Q: The target is the prophage repressor CohE from Escherichia coli.

Target sequence: MKTIHDIRRSNARKLRDGVGGNSSFATMIDREPTQTSRFMGDGATKNIGDSMARHIEKCFDLPVGWLDQEHQTTNITKKPDVSITNKQITLVPVISWVQAGAWKEVGYSEVDLSTAETYPCPVPCGEMTYILRVIGDSMIDEYRPGDMIFVDPEVPACHGDDVIALMHDTGETTFKRLIEDGTQRYLKALNPNWPEPYIKINGNCSIIGTVIFSGKPRRYKIKA

Starting minibinder: GKEDEEFLIYLYRLFQKLVRMVQRSPNEELKKNLTETLSLQAEAQAKGEEYTAEDFANEVYEKGQIKKKQKILLKVGFNLFNKLFFKKSR

Co-folded model of the target and the binder:
């Protein structure tokens, strides 16, 4: 039978191993390594009290009480909550600009996941997030053709965000910056040489996704 | 094992939150450097001549822009990101 102190020590050791050892763990919780070794080192002689348990949780951005619970797959038979589904790393598919236009309606039904190019997202993202490869010059020099943009259709766009918008009259998708000026909203092309750099938003389009991260293809450099 | 993998995913979530916090920083140079360091095609990074997330984390820490614990999270998270990225690209 495990006591609360056995559970706390086991969990603290998991955190220690995850960050690379006692010295890193001590740094994570703003303590000295000799102090932390005494309560969770291999020959630990001290229990983790309530105050220290709450401190560890805060420092690791864990929910209150996390250290006091067993964290294993044995809880799979219980009713799952949203936090359990967020413990997986989402692999995000690269899709076409045509697919992006209908993504909320059809989403993954338009993607052959056995052959799809996918990448992990380096920021928190929703499960409907997708990647587009930039085409054209409308958003140069911030975005160049071939760049990858991670787009989350569930993130509301704000002033200064880069967005995917669906133009209602043509059915085409476009990549622009959202500008809010007083009561007016505009889609802005970042390219200073773009023929029509501003499009006023007046029922003519819908913002269908917000860019949450972008990456540039890395050029491999051979060591001389 | 399986329990270790789930915990590393949890640490990866902390890394994602840190990247988002840097992303929301008013420091545009920091944001651009972060994007370049977290390249989507990092196949060659293990060969040692390129600017890495570890180099970035060390530079940001030395400039006083992050704390020591955030430096640790960047290094751990970058290693997990690269492991996942290399798995998919093969």
């Amino acid at each position: 039978m495990k006591t609360i102190h056995d559970i706390r020590r086991s969990n603290a050791r998991k955190l220690r191993d995850g960050v690379g050892g006692n010295s890193s763990f001590a740094t994570m919780i703003d303590r000295e390594p000799t102090q932390t070794s005494r309560f969770m080192g291999d020959g630990a002689t001290k229990n983790i009290g309530d105050s220290m348990a709450r401190h560890i949780e805060k420092c690791f951005d864990l929910p209150v009480g996390w250290l006091d619970q067993e964290h294993q797959t044995t809880n799979i038979t219980k009713k799952p909550d949203v936090s359990i589904t967020n413990k997986q790393i989402t692999l995000v598919p690269v899709i076409s600009w045509v697919q992006a236009g209908a993504w909320k309606e059809v989403g993954y039904s338009e993607v052959d996941l056995s052959t799809a190019e996918t990448y992990p997202c380096p920021v928190p993202c929703g499960e409907m997030t997708y990647i587009l490869r930039v085409i054209g010059d409308s958003m140069i020099d911030e975005y160049r053709p071939g760049d990858m943009i991670f787009v989350d259709p569930e993130v509301p766009a704000c002033h200064g965000d880069d967005v995917i918008a669906l133009m209602h009259d043509t059915g085409e998708t476009t990549f622009k910056r959202l500008i809010e000026d007083g009561t007016q909203r505009y889609l802005k092309a970042l390219n200073p040489n773009w023929p029509e750099p501003y499009i006023k938003i007046n029922g003519n389009c819908s913002i269908i996704g917000t860019v949450i991260f972008s990456g540039k293809p890395r050029r491999y450099k051979i060591k001389a | 094992g399986k329990e270790d993998e789930e915990f590393l995913i949890y640490l990866y979530r902390l890394f994602q939150k840190l990247v988002r916090m840097v992303q929301r920083s008013p420091n545009e140079e920091l944001k651009k450097n972060l994007t370049e360091t977290l390249s989507l095609q990092a196949e060659a990074q293990a060969k040692g001549e390129e600017y890495t997330a570890e180099d970035f984390a060390n530079e940001v820490y030395e400039k006083g822009q992050i704390k020591k614990k955030q430096k640790i999270l960047l290094k751990v998270g970058f290693n997990l990101f690269n492991k996942l990225f290399f798995k998919k690209s093969r």

A: All structures and changes in binding here are computed predictions, not measurements.

Q: What do the binder substitutions Phe7→Glu and Tyr10→Phe do?

A: Both sit in helix 1, where Phe7 lies against target Lys14, Leu15, Gly18 and Trp66, and Tyr10 against target Leu62. The pair is predicted to weaken binding and is dropped. No reliable pose emerges. A charge may suit Phe7's largely nonpolar site poorly, but losing the tyrosine hydroxyl could also matter.

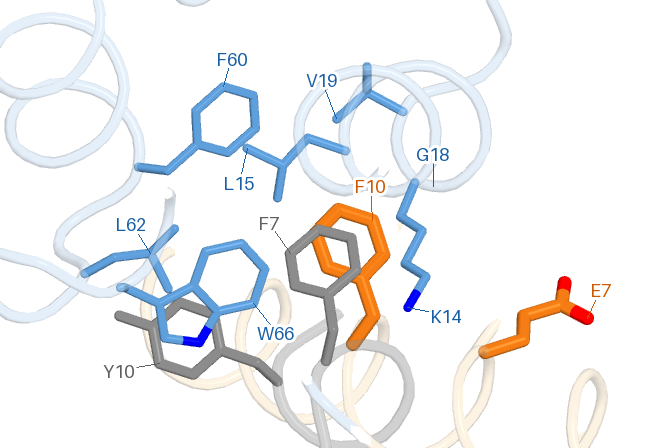
Phe7→Glu and Tyr10→Phe, old side chains in gray and new in orange, with target residues including Leu15, Leu62 and Trp66 in blue. Each close-up shows one of several predicted models, with close polar atoms joined by dashes; the discussion ignores those that don't recur across predictions.

Q: How about Ile9→Leu?

A: Ile9, in helix 1, touches target Gln88 and Ile89. Leucine is predicted to be tolerated, without benefit, so isoleucine stays. Their similar size and greasiness may be why, although the pose is too uncertain to tell.

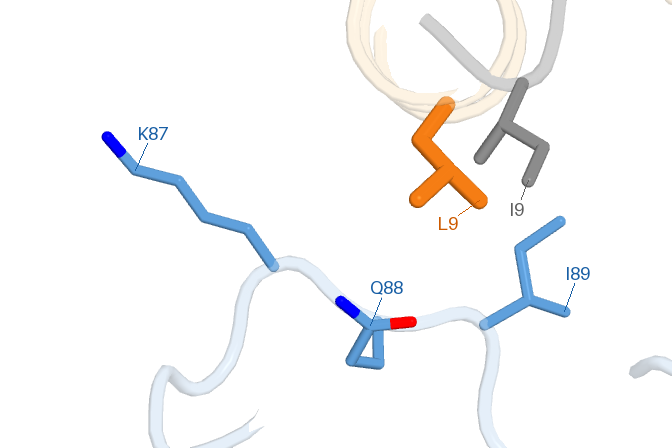
Ile9→Leu beside target Lys87, Gln88 and Ile89.

Q: And Tyr12→Val, Ser39→Asn and Lys69→Leu together?

A: The old residues, in helices 1, 2 and 4, hydrogen-bond to the target backbone at Cys121, Lys216 and Cys59 respectively. Tyr12 also meets target Ile89, and Lys69 target Met28. This step is predicted to be damaging and is discarded. Lost hydrogen bonds are a plausible cause, but there is no dependable pose to check.

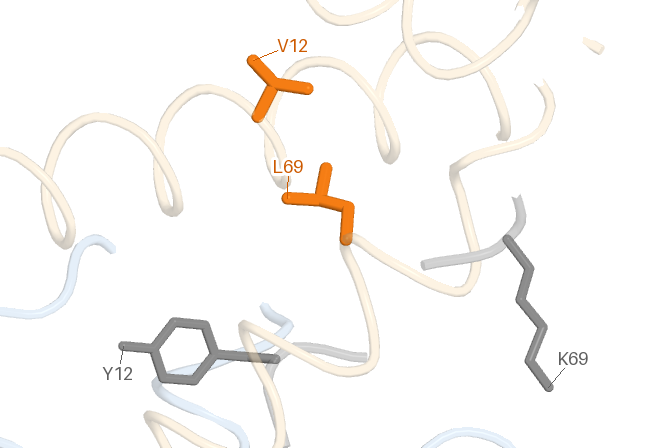
Tyr12→Val and Lys69→Leu, with the old binder laid onto the new pose and no target residue near enough to draw.

Q: What happens with Phe81→Ile?

A: Phe81, in helix 4, rests on target Pro120 and Pro122. Isoleucine is predicted to strengthen binding greatly, making this the best design so far. It only grazes target Pro120, but the binder shifts: its Tyr10, Leu11 and Gln23 gain contacts with target Pro63, Phe60 and Phe213 respectively. The benefit may come from that resettling more than from isoleucine's own contact.

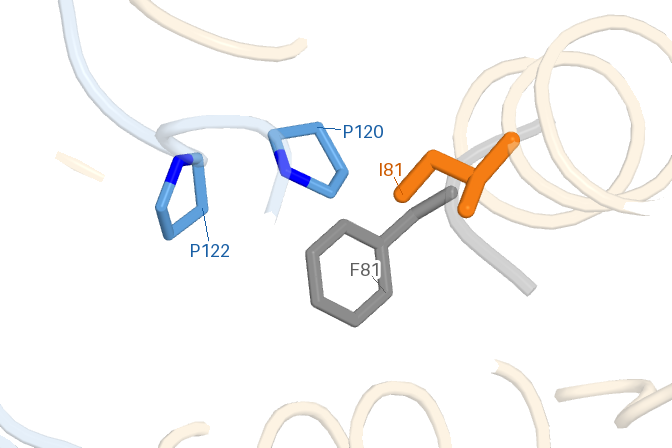
Phe81→Ile with target Pro120 and Pro122.

Q: What about Asp4→Ser?

A: Asp4, in the binder's opening loop, forms a backbone-to-backbone hydrogen bond with target Thr74. Predicted binding is about unchanged, so aspartate remains. In a shifted pose, serine bonds to the backbone of target Gln72 and Thr74, perhaps an even trade.

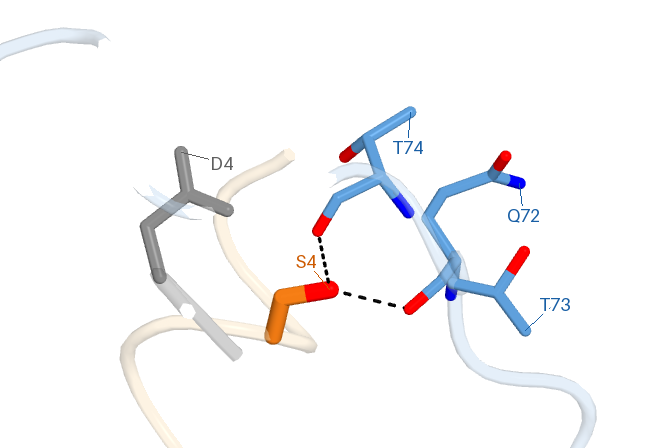
Asp4→Ser near target Gln72, Thr73 and Thr74, with the old binder overlaid on the new pose.

Q: How do Asn58→Asp, Ile81→Phe and Lys88→Leu fare?

A: Asn58 in helix 3 and Lys88 in helix 4 have no consistent target contact at this point, while Ile81 brushes target Pro120. The combination is predicted to be advantageous, and all three carry forward. Leu88 meets target Leu91, the restored Phe81 sits against target Pro120, and binder Leu84 gains target Ile89 and Pro120. A more continuous nonpolar face on helix 4 may explain it, though no substitution is isolated. Evidently isoleucine at 81 is not essential.

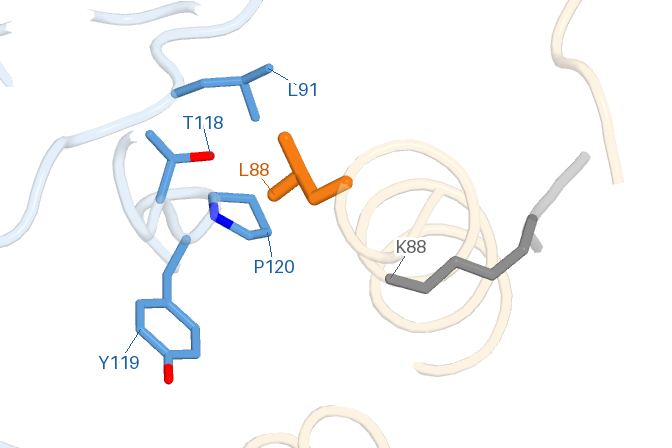
Lys88→Leu near target Leu91, Thr118, Tyr119 and Pro120, with the old binder overlaid on the new pose.

Q: What does Ile9→Phe do?

A: Ile9 still touches target Gln88 and Ile89. The ring is predicted to be tolerated but is not adopted. It additionally reaches target Ile76 and Lys87, while binder Phe7 loses target Leu15 and binder Leu11 loses target Val19, so gains and losses may cancel.

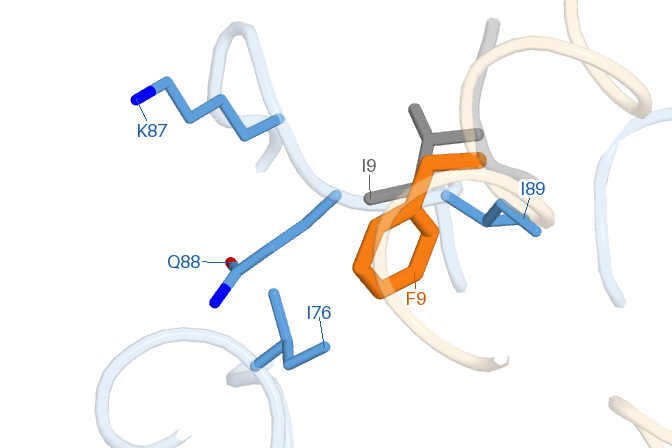
Ile9→Phe among target Ile76, Lys87, Gln88 and Ile89.

Q: And Gln16→Tyr?

A: Gln16, in helix 1, hydrogen-bonds to the backbone of target Cys121 and Val123 and lies along Pro122, Val123 and Pro124. Tyrosine is predicted to weaken binding severely and is rejected. The binder adopts a different pose, with the tyrosine bonding to the backbone of target Val211 and Ile212. Glutamine's slim amide, which both donates and accepts hydrogen bonds, probably fits the original loop as a bulky ring cannot.

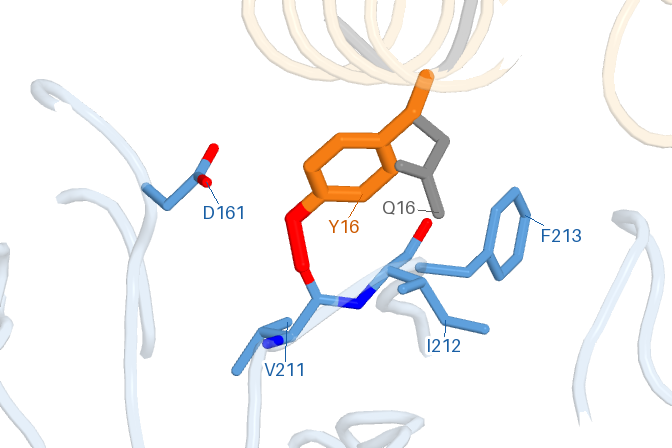
Gln16→Tyr near target Val211, Ile212 and Phe213, with the old binder overlaid on the new pose.

Q: What comes of Glu3→Trp with Glu6→Thr?

A: Glu3, in the opening loop, has no regular partner, and Glu6 in helix 1 hydrogen-bonds to target His71. The step is predicted to be damaging, with some doubt, and is left behind. Trp3 reaches target Asp17 and Gly18 and bonds through its backbone to target Thr74, but Thr6 merely skims target Trp66. Losing the histidine bond may outweigh the added packing.

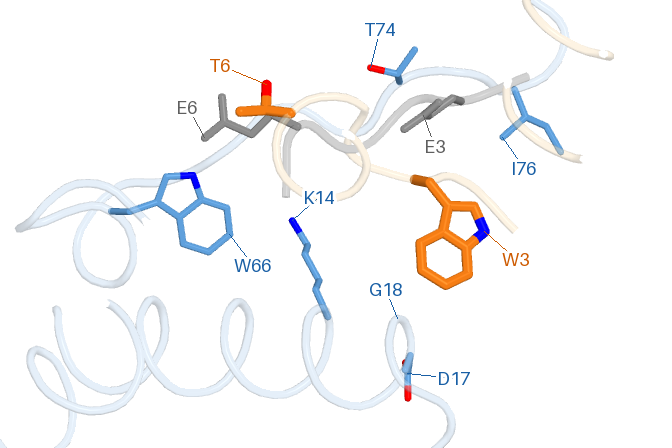
Glu3→Trp and Glu6→Thr near target Asp17, Gly18, Trp66 and Thr74, with the old binder overlaid on the new pose.

Q: How does Lys69→Glu turn out?

A: Lys69, in helix 4, leans on target Met28 and forms a salt bridge with target Asp30. Reversing its charge is predicted to be highly damaging, so lysine stays. No trustworthy pose results, but the likely reason is that attraction to the aspartate becomes repulsion.

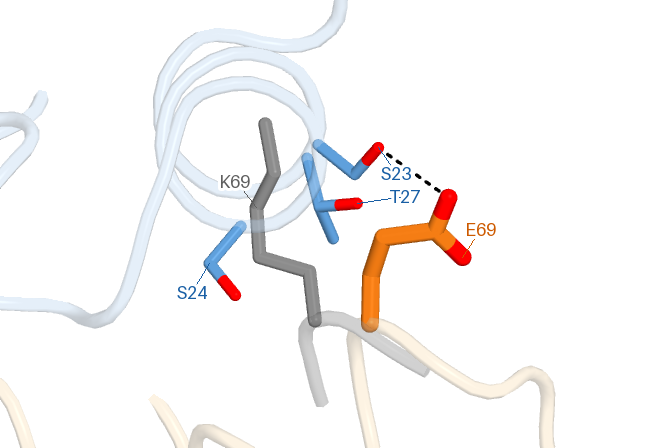
Lys69→Glu near target Ser23, Ser24 and Thr27, with the old binder overlaid on the new pose.

Q: What if Ile9→Phe is paired with Leu40→Lys?

A: Ile9 contacts target Gln88 and Ile89, and Leu40 in helix 2 contacts target Arg219. Binding is predicted to weaken, and neither is kept. The pose shifts, leaving Phe9 on target Lys87 and Lys40 on target Tyr220. Since Phe9 alone appears neutral, suspicion falls on the lysine, which brings positive charge to an already basic stretch of the target.

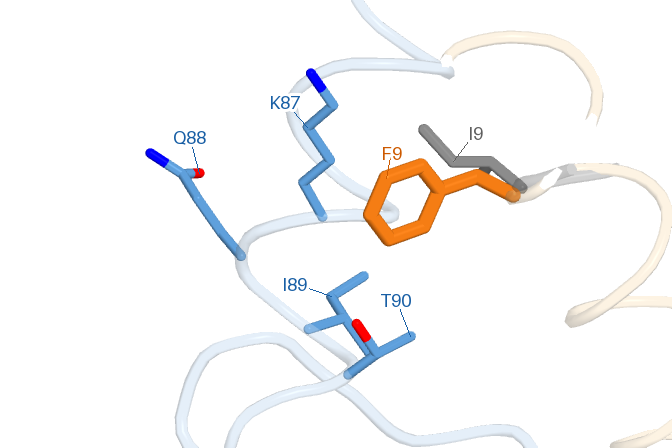
Ile9→Phe with target Lys87, Gln88, Ile89 and Thr90.

Q: And Glu36→Lys with Ile72→Gln?

A: Glu36, in helix 2, forms a salt bridge with target Arg218. Ile72, in helix 4, nestles among target Val19, Ser24, Thr27 and Met28. Together the substitutions are predicted to weaken binding sharply, and they are dropped. In a shifted pose, Lys36 touches target Tyr220, while Gln72 hydrogen-bonds to target Ser24 and the target's Val19 backbone. These contacts apparently cannot replace a charge pair and a nonpolar plug, though either loss could dominate.

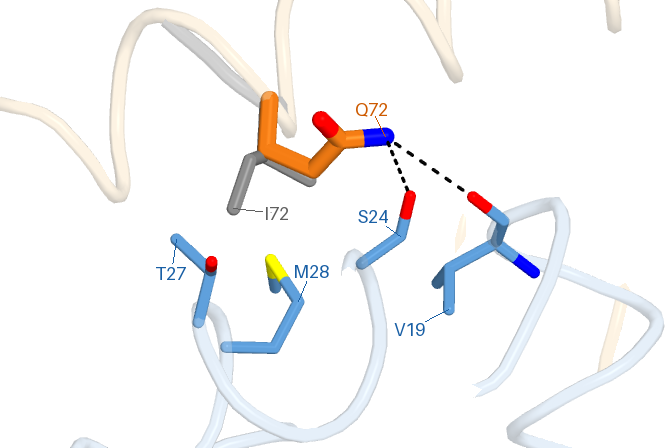
Ile72→Gln among target Val19, Ser24, Thr27 and Met28.

Q: What about Asp4→Leu, Gln23→Tyr and Tyr51→Glu?

A: Asp4 has its backbone bond to target Thr74, Gln23 in helix 1 touches target Phe213, and the loop residue Tyr51 just reaches target Arg219. The trio is predicted to be damaging and is set aside. Leu4 and Tyr23 preserve the old contacts, while Glu51 finds no stable partner. The binder shifts and its Val19 and Leu38 leave target Pro122, which may be the cost, but the responsible substitution is unclear.

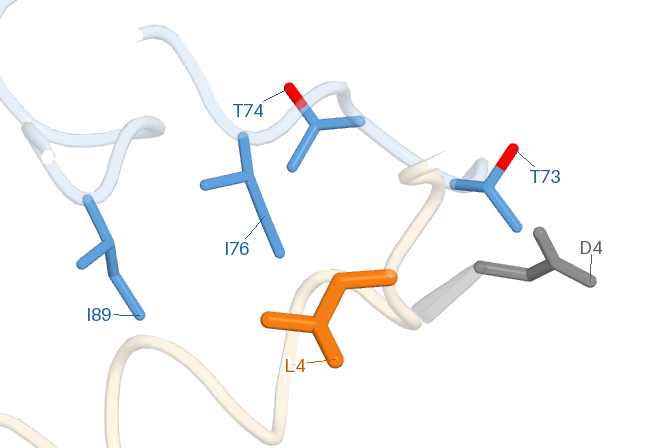
Asp4→Leu with target Thr73, Thr74, Ile76 and Ile89.

Q: What do Gln45→Ala and Leu80→Ile do?

A: Neither Gln45 in helix 2 nor Leu80 in helix 4 has a lasting target contact. The pair is predicted to strengthen binding and joins the best design so far. The new residues make no steady contact either. Elsewhere, binder Glu3, Ile9 and Arg13 gain target Thr74, Lys87 and Asn86 respectively. An indirect effect on how the helices sit is possible, but the contacts give no direct explanation.

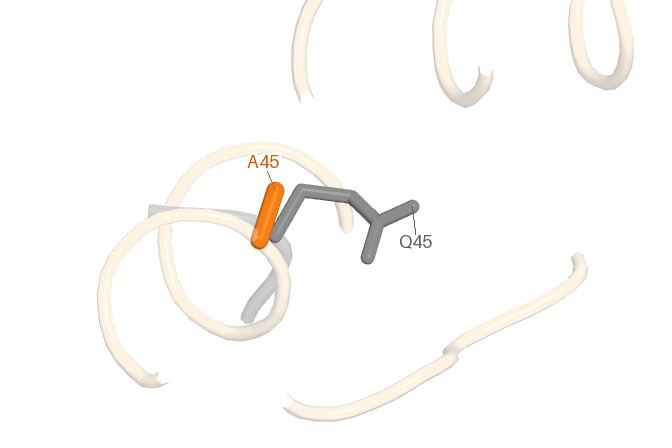
Gln45→Ala, with no target residue near enough to draw.

Q: How about Phe7→Leu, Tyr10→Ala and Gln16→Ile?

A: Phe7 occupies its site by target Leu15 and Trp66, Tyr10 covers target Leu62 and Pro63, and Gln16 bonds to the backbone of target Cys121 and Val123. This step is predicted to be very damaging and is rejected. With the pose shifted, Leu7 retains only target Lys14 and Leu15, Ala10 scarcely reaches target Leu62, and Ile16 touches target Val123 and Pro124 without hydrogen bonds. Lost aromatic surface and lost bonds could both contribute.

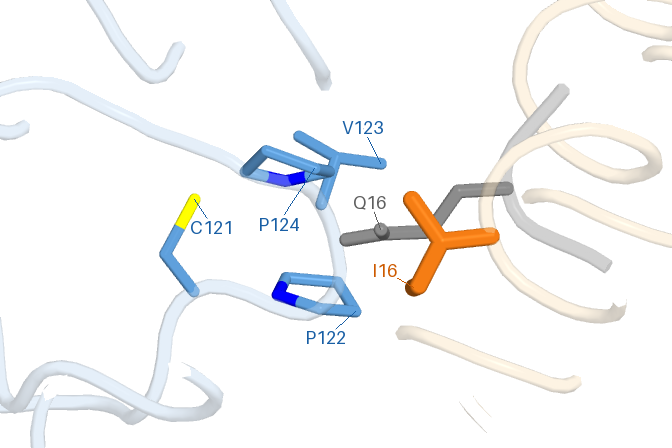
Gln16→Ile along target Cys121, Pro122, Val123 and Pro124.

Q: And Phe7→Glu, Val19→Ala and Phe85→Glu?

A: Phe7 sits as before, binder Val19 in helix 1 meets target Pro122 and Val123, and Phe85 in helix 4 meets target Tyr119 and Pro120. Predicted binding weakens greatly, so none carries forward. The pose moves: Glu7 keeps target Lys14 and Trp66, Ala19 hardly reaches the valine's partners, and Glu85 only brushes target Ile76 and Thr77. Removing nonpolar surface at three sites while adding charge probably costs too much.

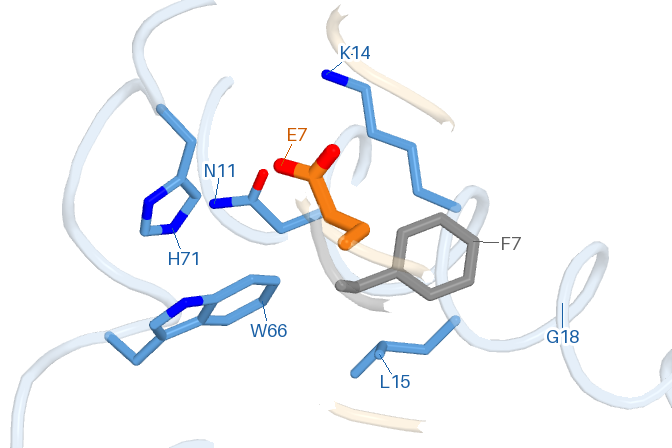
Phe7→Glu with target residues including Lys14, Leu15, Gly18 and Trp66.

Q: What does Phe85→Thr do alone?

A: Phe85 rests on target Tyr119 and Pro120. Threonine is predicted to be tolerated, though it is not taken up. It holds on to target Tyr119, and binder Tyr12 picks up target Pro120, suggesting that this ring is dispensable.

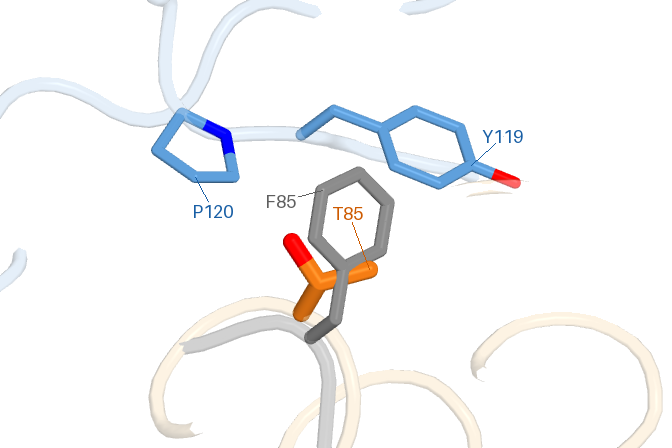
Phe85→Thr beside target Tyr119 and Pro120.

Q: How do Tyr10→Leu and Leu88→Met fare?

A: Tyr10 lies over target Leu62 and Pro63, and Leu88 against target Leu91, Thr118 and Tyr119. These substitutions are predicted to weaken binding and are discarded. Leu10 touches target Leu62 and Trp66, while Met88 keeps only target Leu91. Both remain nonpolar, so shape probably matters at one or both sites.

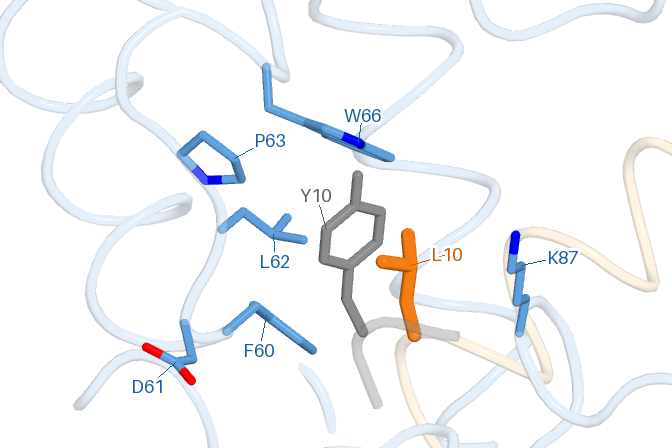
Tyr10→Leu with target residues including Leu62, Pro63 and Trp66.

Q: What about Glu3→Ser with Phe81→Met?

A: Glu3 now hydrogen-bonds to target Thr73 and touches Thr74, while Phe81 contacts target Pro122 and Pro120. The pair is predicted to leave binding much the same, so the best design so far stands. Ser3 bonds to target Thr73 through its backbone and Met81 still covers target Pro120, which may be enough.

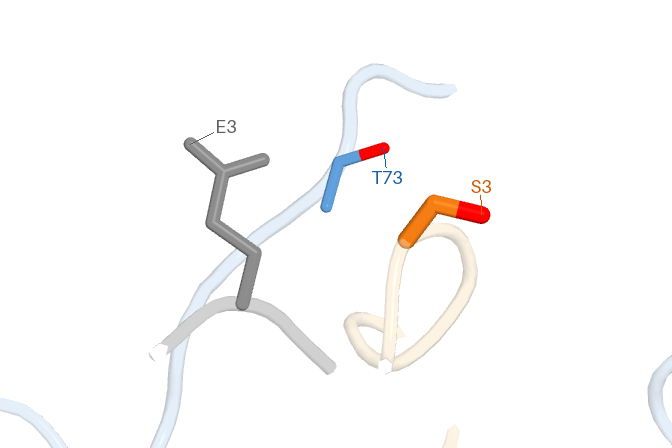
Glu3→Ser near target Thr73, with the old binder overlaid on the new pose.

Q: Which design comes out best overall?

A: The one carrying Gln45→Ala, Asn58→Asp, Leu80→Ile and Lys88→Leu, with position 81 back at phenylalanine. It is predicted to bind far more strongly than the starting design, and its interface is modelled with confidence.

Its sequence: GKEDEEFLIYLYRLFQKLVRMVQRSPNEELKKNLTETLSLQAEAAAKGEEYTAEDFADEVYEKGQIKKKQKILLKVGFNIFNKLFFKLSR

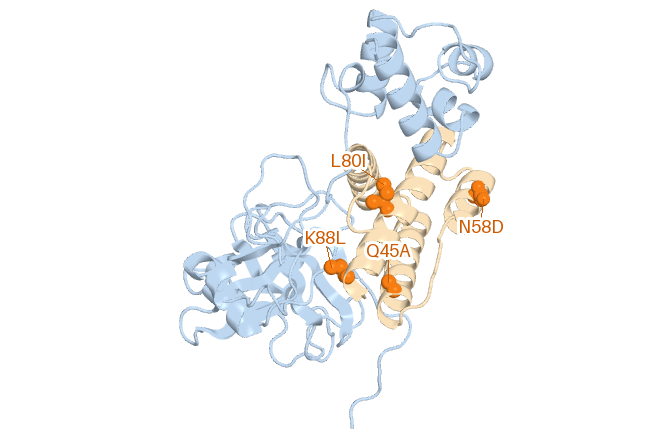
The whole final complex, with the target pale blue, the binder pale orange and side chains that differ from the start as orange spheres.

Q: What does this target want from a binder?

A: The predictions favor an interface carried mainly by binder helices 1 and 4. The clearest preferences, each from a single substitution, are glutamine at 16, bonding to the backbone of target Cys121 and Val123, and a positive charge at 69, facing target Asp30.

Combined steps suggest, less firmly, aromatic rings at binder positions 7 and 10 for the patch around target Leu15, Leu62 and Trp66. They also favor nonpolar side chains at 19 against target Pro122 and at 72 against target Met28, and leucine at 88 against target Leu91. Binder positions 9, 81 and 85 are more permissive: 9 and 81 accept several hydrophobic shapes, and 85 accepts threonine.

The predictions disfavor a bulky ring at 16 and an acid at 69. They also hint against lysine facing target Arg218 and Arg219, and against shrinking the nonpolar anchors or making them polar. Extra contacts at one position may bring no predicted benefit when the binder gives up others elsewhere.